Designing a nanobody against a bacterial glyoxalase family protein

How does a binder grip a surface where loops meet stretches of helix and strand? This site on a bacterial glyoxalase family protein mixes nonpolar side chains, charged ones and exposed peptide groups. Covering nonpolar surface is generally favorable, but a polar group taken out of water needs a new partner.

The target sequence is: MKIDHIALYVKDLEVSKAFYETSFGAKSNELYHNPKTDLHTYFLSFDSGARLEIMWRPNLSERLDKIMNEGLIHLAFSVGSKEAVDALTQKIVNEGYVCFSPPRTTGDGYYESVILDPDGNMVEITI

The starting binder, a nanobody of 113 residues, is: QVQLQESGGGLVQAGGSLRLSCAASGNSDAINNVGWYRQAPGKEREFVAAIIGKSLTVYADSVKGRFTISRDNAKNTVYLQMNSLKPEDTAVYYCASYGGKYWGQGTQVTVSS

Computed backbone of the complex, before any changes:
Amino acid sequence: MKIDHIALYVKDLEVSKAFYETSFGAKSNELYHNPKTDLHTYFLSFDSGARLEIMWRPNLSERLDKIMNEGLIHLAFSVGSKEAVDALTQKIVNEGYVCFSPPRTTGDGYYESVILDPDGNMVEITI
Amino acid sequence: QVQLQESGGGLVQAGGSLRLSCAASGNSDAINNVGWYRQAPGKEREFVAAIIGKSLTVYADSVKGRFTISRDNAKNTVYLQMNSLKPEDTAVYYCASYGGKYWGQGTQVTVSS
Repeated sequence: MKIDHIALYVKDLEVSKAFYETSFGAKSNELYHNPKTDLHTYFLSFDSGARLEIMWRPNLSERLDKIMNEGLIHLAFSVGSKEAVDALTQKIVNEGYVCFSPPRTTGDGYYESVILDPDGNMVEITI
Repeated sequence: QVQLQESGGGLVQAGGSLRLSCAASGNSDAINNVGWYRQAPGKEREFVAAIIGKSLTVYADSVKGRFTISRDNAKNTVYLQMNSLKPEDTAVYYCASYGGKYWGQGTQVTVSS
């Protein structure tokens, strides 16, 4: 048994698709459109592991960004090295995204940063 | 077309305060999601603070408790109140729409010891 994918509703499919493609090396399938519900989706694949499904449909409510609430807190990406963590974090900051936590060694021994994606979701960048 | 313009920078002694403004021109939803960034000479650009949507504010650890970001929708302006300034806060400060679509030209902040 494994996690096959995780899904997000997003504000703008093409902005989110481009973000994950350019920063995390995502590969997208073709756009799926359900004409009955007007649901639009992409599946984003990475080198290995679970896929990320990004979804849009009409009349989505804007999420209040309550970072310290119960529920899903972040996605984490392994990027291979300390240098890759530092470089990717800086690239995303230079693109005008939030760095919630700069690269550092955590109390449990991981080297990681946390940034926010286009919809304000926490994305952890780790070795 | 949206343009962002920073103002309010200057020279201040350590422990002092400054208030930066980021004014958007045109019909602008750009102030709905604005970040402040800073860059000192020879250093990488650093995230400072952001206001996103109605109520989310995020601060870098280095400024938390000293800086406050706020928005005045009637004036189409985002503010960064900087208190208890330190020499290490010396930098050019930039405001940007989230995702980097629009950037201001920057305002210099210099904190003397």

Every structure and binding outcome here is computed, not measured. Numbering runs sequentially along each chain and follows no antibody scheme. Each variant is built on, and compared with, the best design so far, called the baseline. At the start, the binder meets the target through its framework and its CDR2 and CDR3 loops.

The first variant is p.Leu56Gln. In the binder's CDR2, Leu56 rests against target Ile67. Would this substitution likely compromise the binder's hold on the target?

Prediction: Unlikely; the hold would probably tighten. Gln56 keeps the Ile67 contact, reaches target Asp65 and hydrogen bonds to the backbone of target Lys66 and Ile67. Its amide seems to satisfy loop peptide groups that leucine cannot. Gln56 joins the baseline.

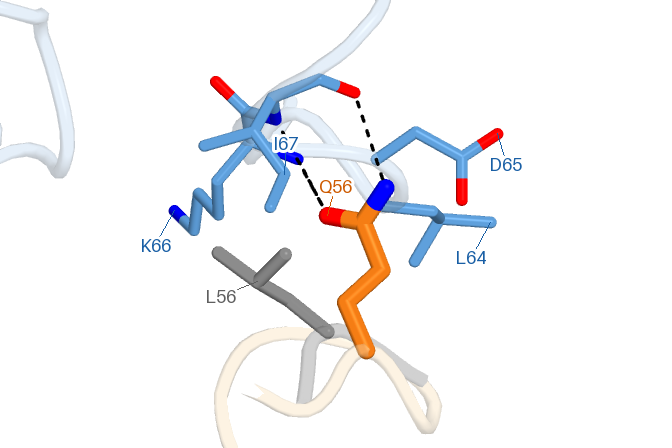
Substitution p.Leu56Gln, with the old side chain gray, the new one orange, and target Leu64, Asp65, Lys66 and Ile67 blue. In every panel, a dashed line is a polar contact in that particular model; the text counts only contacts that most of the models share.

Binder Gly53, in CDR2, grazes target Leu64 and Lys66, while Gly99, in CDR3, shares a backbone hydrogen bond with target Gly96. Weaker or stronger: the binder with p.Gly53Gln/p.Gly99Ser?

Prediction: Far weaker, as modelled. The binder cannot be placed reliably, so contacts offer no explanation and neither substitution can be singled out. Both glycines stay.

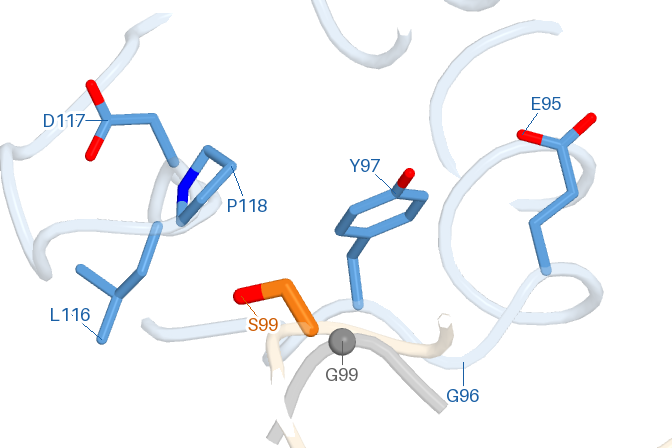
Substitution p.Gly99Ser near target Glu95, Gly96 and Tyr97.

The variant p.Ala50Gly/p.Gly99Leu replaces the same Gly99 and trims CDR2's Ala50, which brushes target Val98. Would you expect it to destabilize the complex?

Prediction: Yes, the complex is likely destabilized severely. No dependable binding geometry emerges. Leucine might disturb CDR3, or the new glycine might loosen CDR2, but the pair does not separate these ideas. The baseline stands.

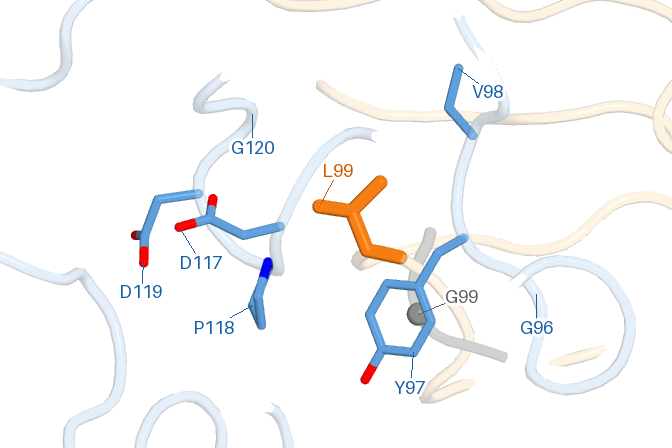
Substitution p.Gly99Leu with target Gly96 to Val98 and Asp117 to Gly120.

Binder Tyr98, in CDR3, lies against target Tyr97, Val98, Asp117 and Pro118 and hydrogen bonds to the backbone of Leu116 and Asp117. Does p.Tyr98Gln leave the predicted affinity intact?

Prediction: Yes, computed affinity is about the same. Gln98 makes no lasting target contact, while binder Ala50 settles against target Val98. The aromatic ring apparently contributes less than its contacts suggest. With no clear gain, the baseline keeps Tyr98.

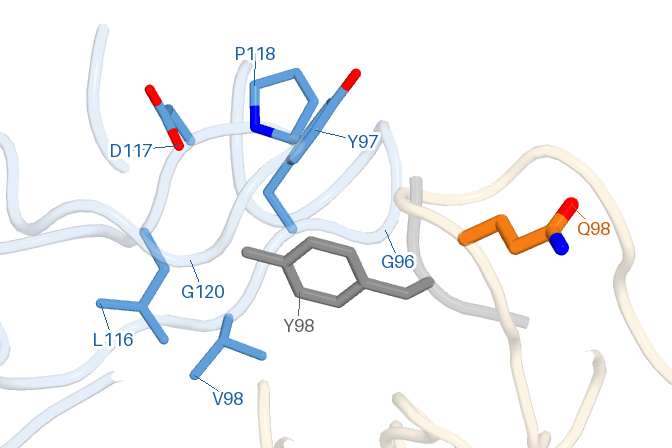
Substitution p.Tyr98Gln among target Tyr97, Val98, Leu116, Asp117 and Pro118.

Further along CDR3, the backbone of Gly100 hydrogen bonds to that of target Glu95. Would p.Gly100Val likely compromise the binder's hold?

Prediction: Yes, likely compromising it badly. There is no trustworthy placement to inspect. Perhaps the loop, as it sits in this baseline, cannot accommodate a branched residue. The substitution is not kept.

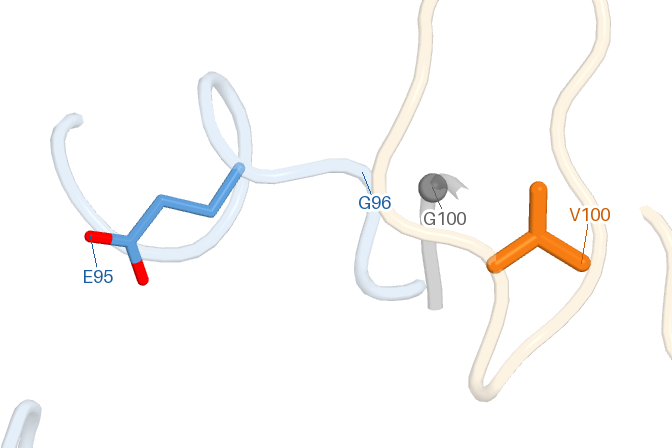
Substitution p.Gly100Val beside target Glu95 and Gly96.

Now take p.Tyr98Asn/p.Gly100Leu, which replaces both the ring lying against target Tyr97 and Pro118 and the glycine bonded to target Glu95. Is this binder weaker or stronger?

Prediction: Much weaker in the calculation. Its position on the target is again uncertain, leaving the cause open. Changing both residues may reshape CDR3, and neither change is carried forward.

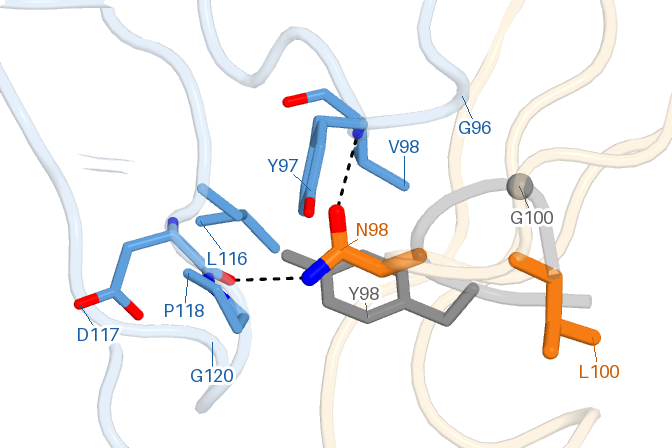
Substitutions p.Tyr98Asn/p.Gly100Leu with target Gly96 to Val98 and Leu116 to Pro118.

Back in CDR2, p.Gly53Ile changes only the glycine that skims target Leu64 and Lys66. Would you expect it to destabilize the complex?

Prediction: Yes, the complex is likely much less stable. No reliable arrangement is found, so contacts cannot say why. Glycine allows backbone shapes that isoleucine resists, which may matter even where contact is light. Gly53 stays.

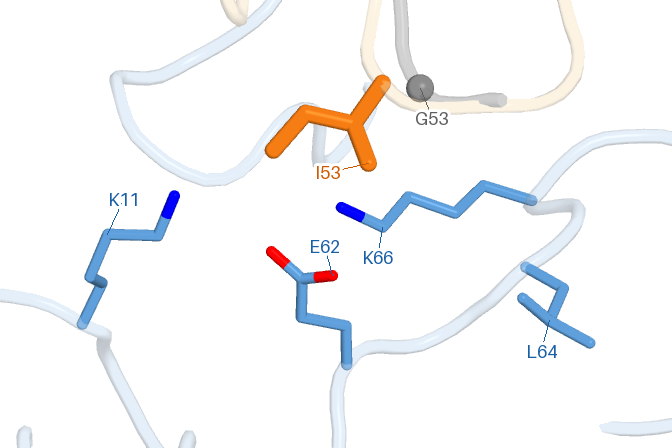
Substitution p.Gly53Ile near target Lys11, Glu62, Leu64 and Lys66.

The variant p.Gly53Arg/p.Gly99Glu puts charges in place of the glycine near target Leu64 and Lys66 and the one bonded to target Gly96. Does it leave the predicted affinity intact?

Prediction: No, computed affinity drops. Arg53 forms a salt bridge with target Asp65 and hydrogen bonds to the backbone of Gly120, but approaches the like charge of target Arg63. Glu99 lies against target Val15 and Tyr97 without the Gly96 bond. Binder Lys54 reaches target Glu62, while Gln56 loses its Asp65 contact and Lys66 bond. Repulsion and lost backbone bonds plausibly outweigh the gains, and the baseline is unchanged.

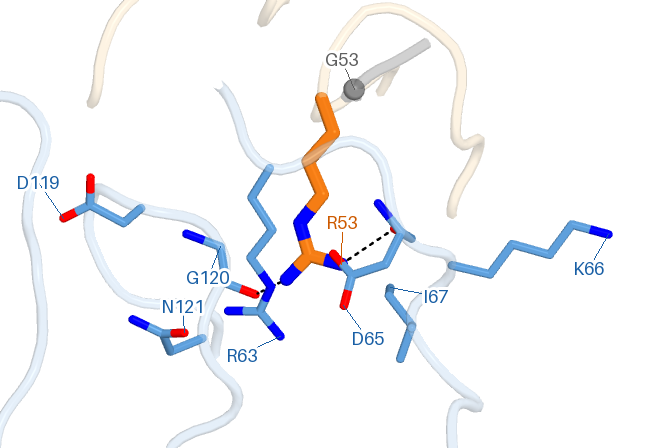
Substitution p.Gly53Arg with target Arg63, Asp65, Lys66 and Gly120.

In CDR1, binder Asn33 only just reaches target Glu62. The variant p.Asn33Ile/p.Tyr98Gln replaces it along with the tyrosine that contacts target Tyr97, Val98 and Leu116 to Pro118. Would this pair likely compromise the hold?

Prediction: Unlikely; the hold would probably tighten. Ile33 leans on target Asp119, and Gln98 has no persistent contact. Binder Asn32 gains a hydrogen bond to target Glu62, and binder Ala50 and Ile52 meet target Val98 and Leu116, respectively. Since p.Tyr98Gln alone is neutral, Ile33 appears to supply the gain, at least alongside Gln98, perhaps by reseating the neighboring loops. Both enter the baseline.

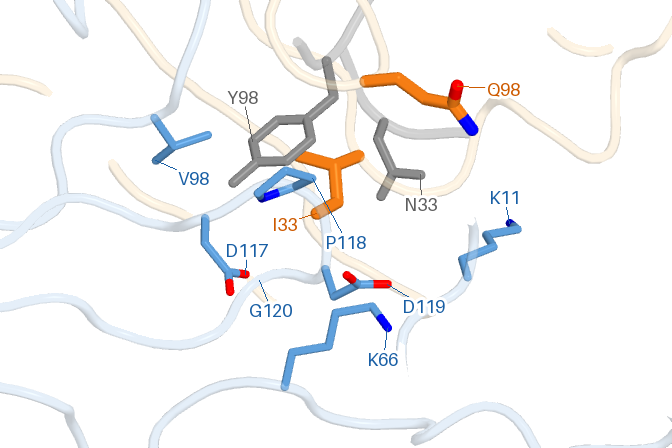
Substitutions p.Asn33Ile/p.Tyr98Gln with target Lys66, Val98 and Asp117 to Gly120.

Binder Gln56 touches target Asp65 and Ile67 and bonds to the backbone of Lys66 and Ile67. Weaker or stronger: the binder with p.Gln56Lys?

Prediction: Weaker, as modelled. Lys56 keeps only the nonbonded contact with Ile67. The backbone of binder Lys54 gains a bond to target Asp65, but binder Asn32 loses its Glu62 bond and Ile52 leaves target Lys66. Lysine cannot both donate and accept hydrogen bonds as an amide does, which probably matters here. Gln56 stays.

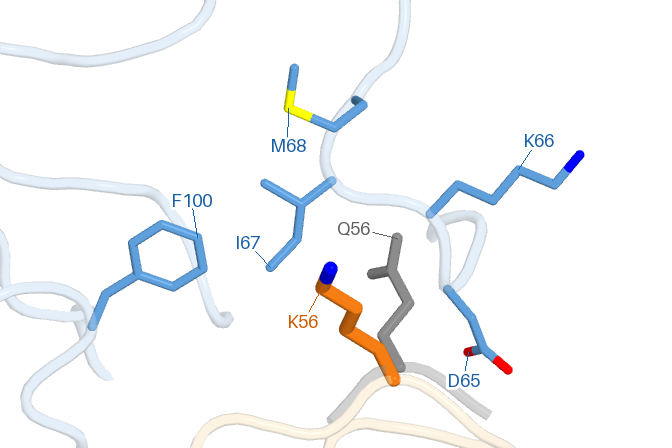
Substitution p.Gln56Lys beside target Asp65 to Met68 and Phe100.

The variant p.Gln56Tyr/p.Gly99Arg replaces that same backbone-binding glutamine along with Gly99, which in this baseline only skims target Glu95, Gly96 and Tyr97. Would you expect it to destabilize the complex?

Prediction: Yes, the complex is likely destabilized. Tyr56 contacts target Ile67 and Phe100 but lacks the backbone bonds, and Arg99 merely brushes target Tyr97, Pro118 and Asp119. Binder Asp29 gains a salt bridge with target Lys11 while nearing the like-charged Glu62. Losing the amide may again be costly, though Arg99 could share the blame. Neither is kept.

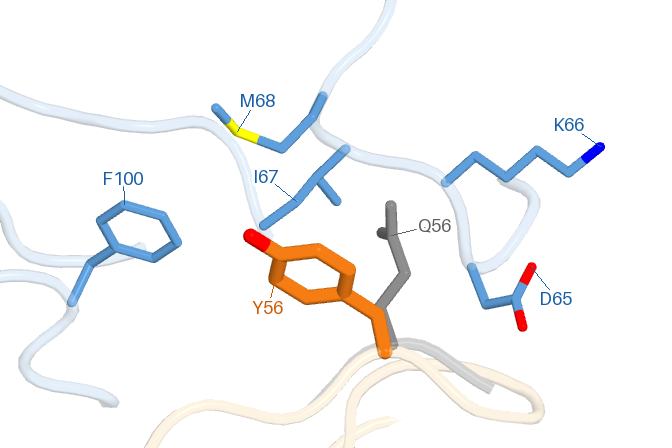
Substitution p.Gln56Tyr beside target Asp65 to Met68 and Phe100.

In CDR1, Asp29 hydrogen bonds through its backbone to target Lys11. Does p.Asp29Thr leave the predicted affinity intact?

Prediction: Yes, expected affinity is essentially unchanged. Thr29 has no consistent target contact, suggesting that this peripheral bond is worth little. The baseline retains Asp29.

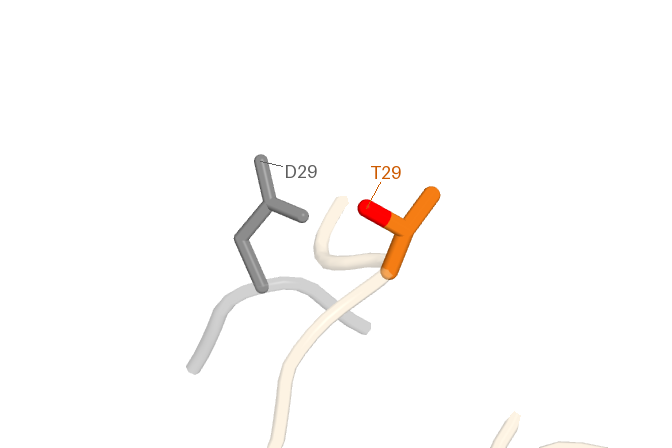
Substitution p.Asp29Thr, with the old binder laid onto the new pose and no target residue close enough to draw.

Consider p.Gly100Val on the present baseline, where Gly100 still pairs its backbone with target Glu95. Would it likely compromise the hold?

Prediction: Unlikely; the hold would probably tighten. Val100 preserves the Glu95 bond, and framework Tyr37 gains a bond to the backbone of target Val98. Binder Asn32 trades its Glu62 hydrogen bond for close contact with target Glu62 and Lys66. Binder Arg45 loses its bond to target Asn94, and Val58 its contact with target Val98.

The same substitution is strongly unfavorable before Ile33 and Gln98 arrive. That pair may seat CDR3 so that valine steadies the loop instead of straining it. Val100 joins the baseline.

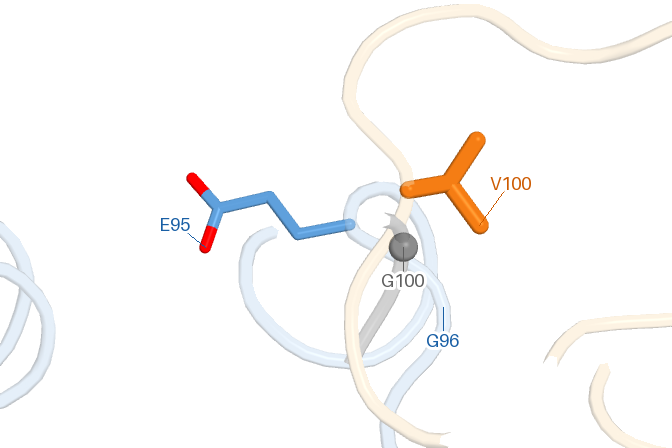
Substitution p.Gly100Val next to target Glu95 and Gly96.

Binder Gln98 now nestles against target Tyr97 and Val98 and hydrogen bonds to the backbone of Val98, Leu116 and Asp117. Weaker or stronger: the binder with p.Gln98Tyr, which restores the starting residue?

Prediction: Far weaker in the calculation. Tyr98 only grazes target Glu95, Gly96 and Tyr97. Binder Asn32 regains its Glu62 bond, but Tyr37 and Gly99 lose their bonds to target Val98 and Gly96, and Ile52 leaves target Ile67. The ring seemingly no longer fits alongside Ile33 and Val100. Gln98 stays.

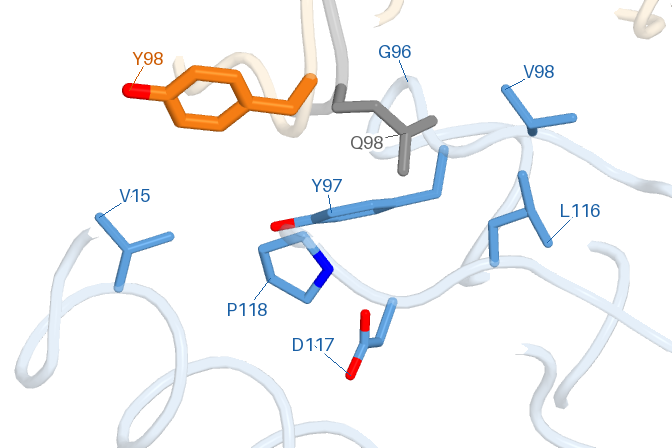
Substitution p.Gln98Tyr among target Gly96 to Val98 and Leu116 to Pro118.

In this baseline, binder Gly99 bonds backbone to backbone with target Gly96. Would you expect p.Gly99Ser alone to destabilize the complex?

Prediction: Yes, the complex is likely destabilized. Ser99 touches target Tyr97 but gives up the Gly96 bond. Binder Asn32 and Lys54 gain bonds to target Glu62 and Leu64, yet Tyr37 loses its Val98 bond, and Asn32 and Ile52 part from target Lys66 and Ile67. A side chain here may push the backbones apart. The baseline stands.

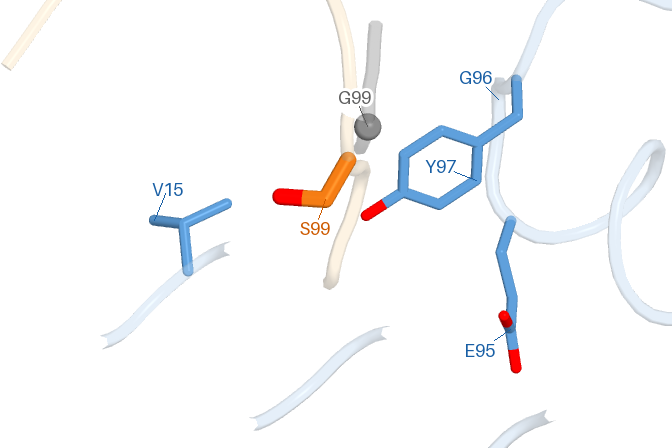
Substitution p.Gly99Ser with target Val15, Glu95, Gly96 and Tyr97.

The variant p.Gly99Ala adds just a methyl group to the glycine paired with target Gly96. Does it leave the predicted affinity intact?

Prediction: No, modelled affinity drops. Ala99 scarcely reaches target Tyr97, and the Gly96 bond disappears. Binder Asn32 and Lys54 gain the same bonds as with serine, while Tyr37 and Gln98 both release the backbone of target Val98. The likely trouble is having any side chain at all, whatever its polarity. Gly99 stays.

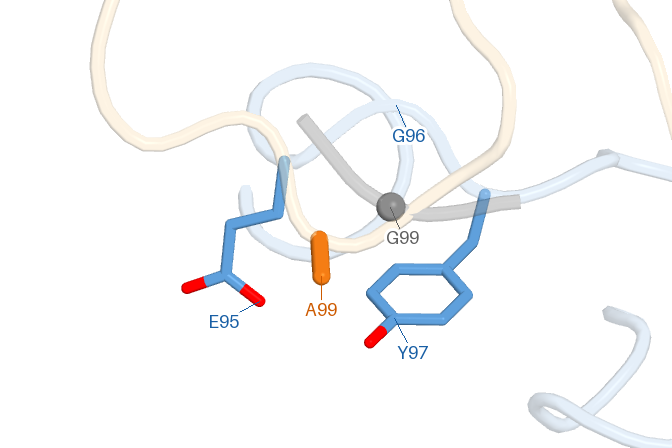
Substitution p.Gly99Ala beside target Glu95, Gly96 and Tyr97.

At the base of CDR3, binder Ala96 makes glancing contact with target Gly96. Would p.Ala96Ile likely compromise the hold?

Prediction: Yes, likely compromising it severely. Ile96 presses on target Gly96, and the binder shifts. Its Tyr37 gains a bond to the backbone of target Cys99, but Asn32 loses contact with target Glu62 and Lys66, and Ile33 with Lys66. The added bulk seems to lever CDR1 away, and Ala96 is retained.

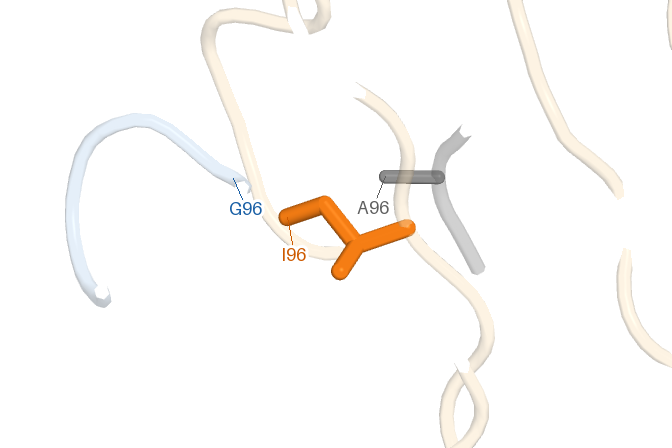
Substitution p.Ala96Ile beside target Gly96.

The best design overall carries p.Asn33Ile/p.Leu56Gln/p.Tyr98Gln/p.Gly100Val. It is predicted to bind far better than the start, with a confidently modelled interface.

Its sequence is: QVQLQESGGGLVQAGGSLRLSCAASGNSDAINIVGWYRQAPGKEREFVAAIIGKSQTVYADSVKGRFTISRDNAKNTVYLQMNSLKPEDTAVYYCASQGVKYWGQGTQVTVSS

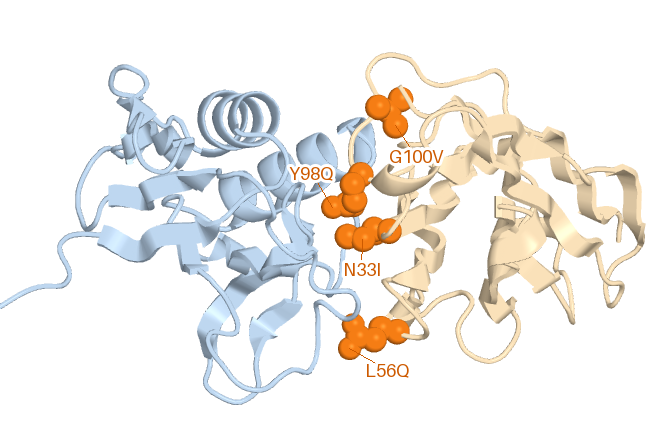
The whole final complex, with the target pale blue, the binder pale orange and side chains that differ from the start as orange spheres.

What does this target want from a binder? The predictions favor partners for its exposed backbone. An amide at binder position 56 serves target Lys66 and Ile67, and another at 98 serves target Val98, Leu116 and Asp117. The backbone of binder Gly99 and Val100 pairs with target Gly96 and Glu95, while framework Tyr37 bonds along target Gly96 to Val98. Nonpolar side chains surround these bonds: binder Ile33 and Ile52 against target Lys66, Phe47 and Ala50 against target Val98, Val58 against target Phe100, and Trp103 against target Asn94 and Gly96.

The predictions also favor glycine at binder positions 53 and 99 and a small residue at 96. They disfavor trading backbone hydrogen bonds for bulk or charge, although peripheral position 29 tolerates threonine. Finally, they favor keeping Ile33, Gln98 and Val100 together: avoid the valine without its companions, and avoid tyrosine at 98 once the other two are in place.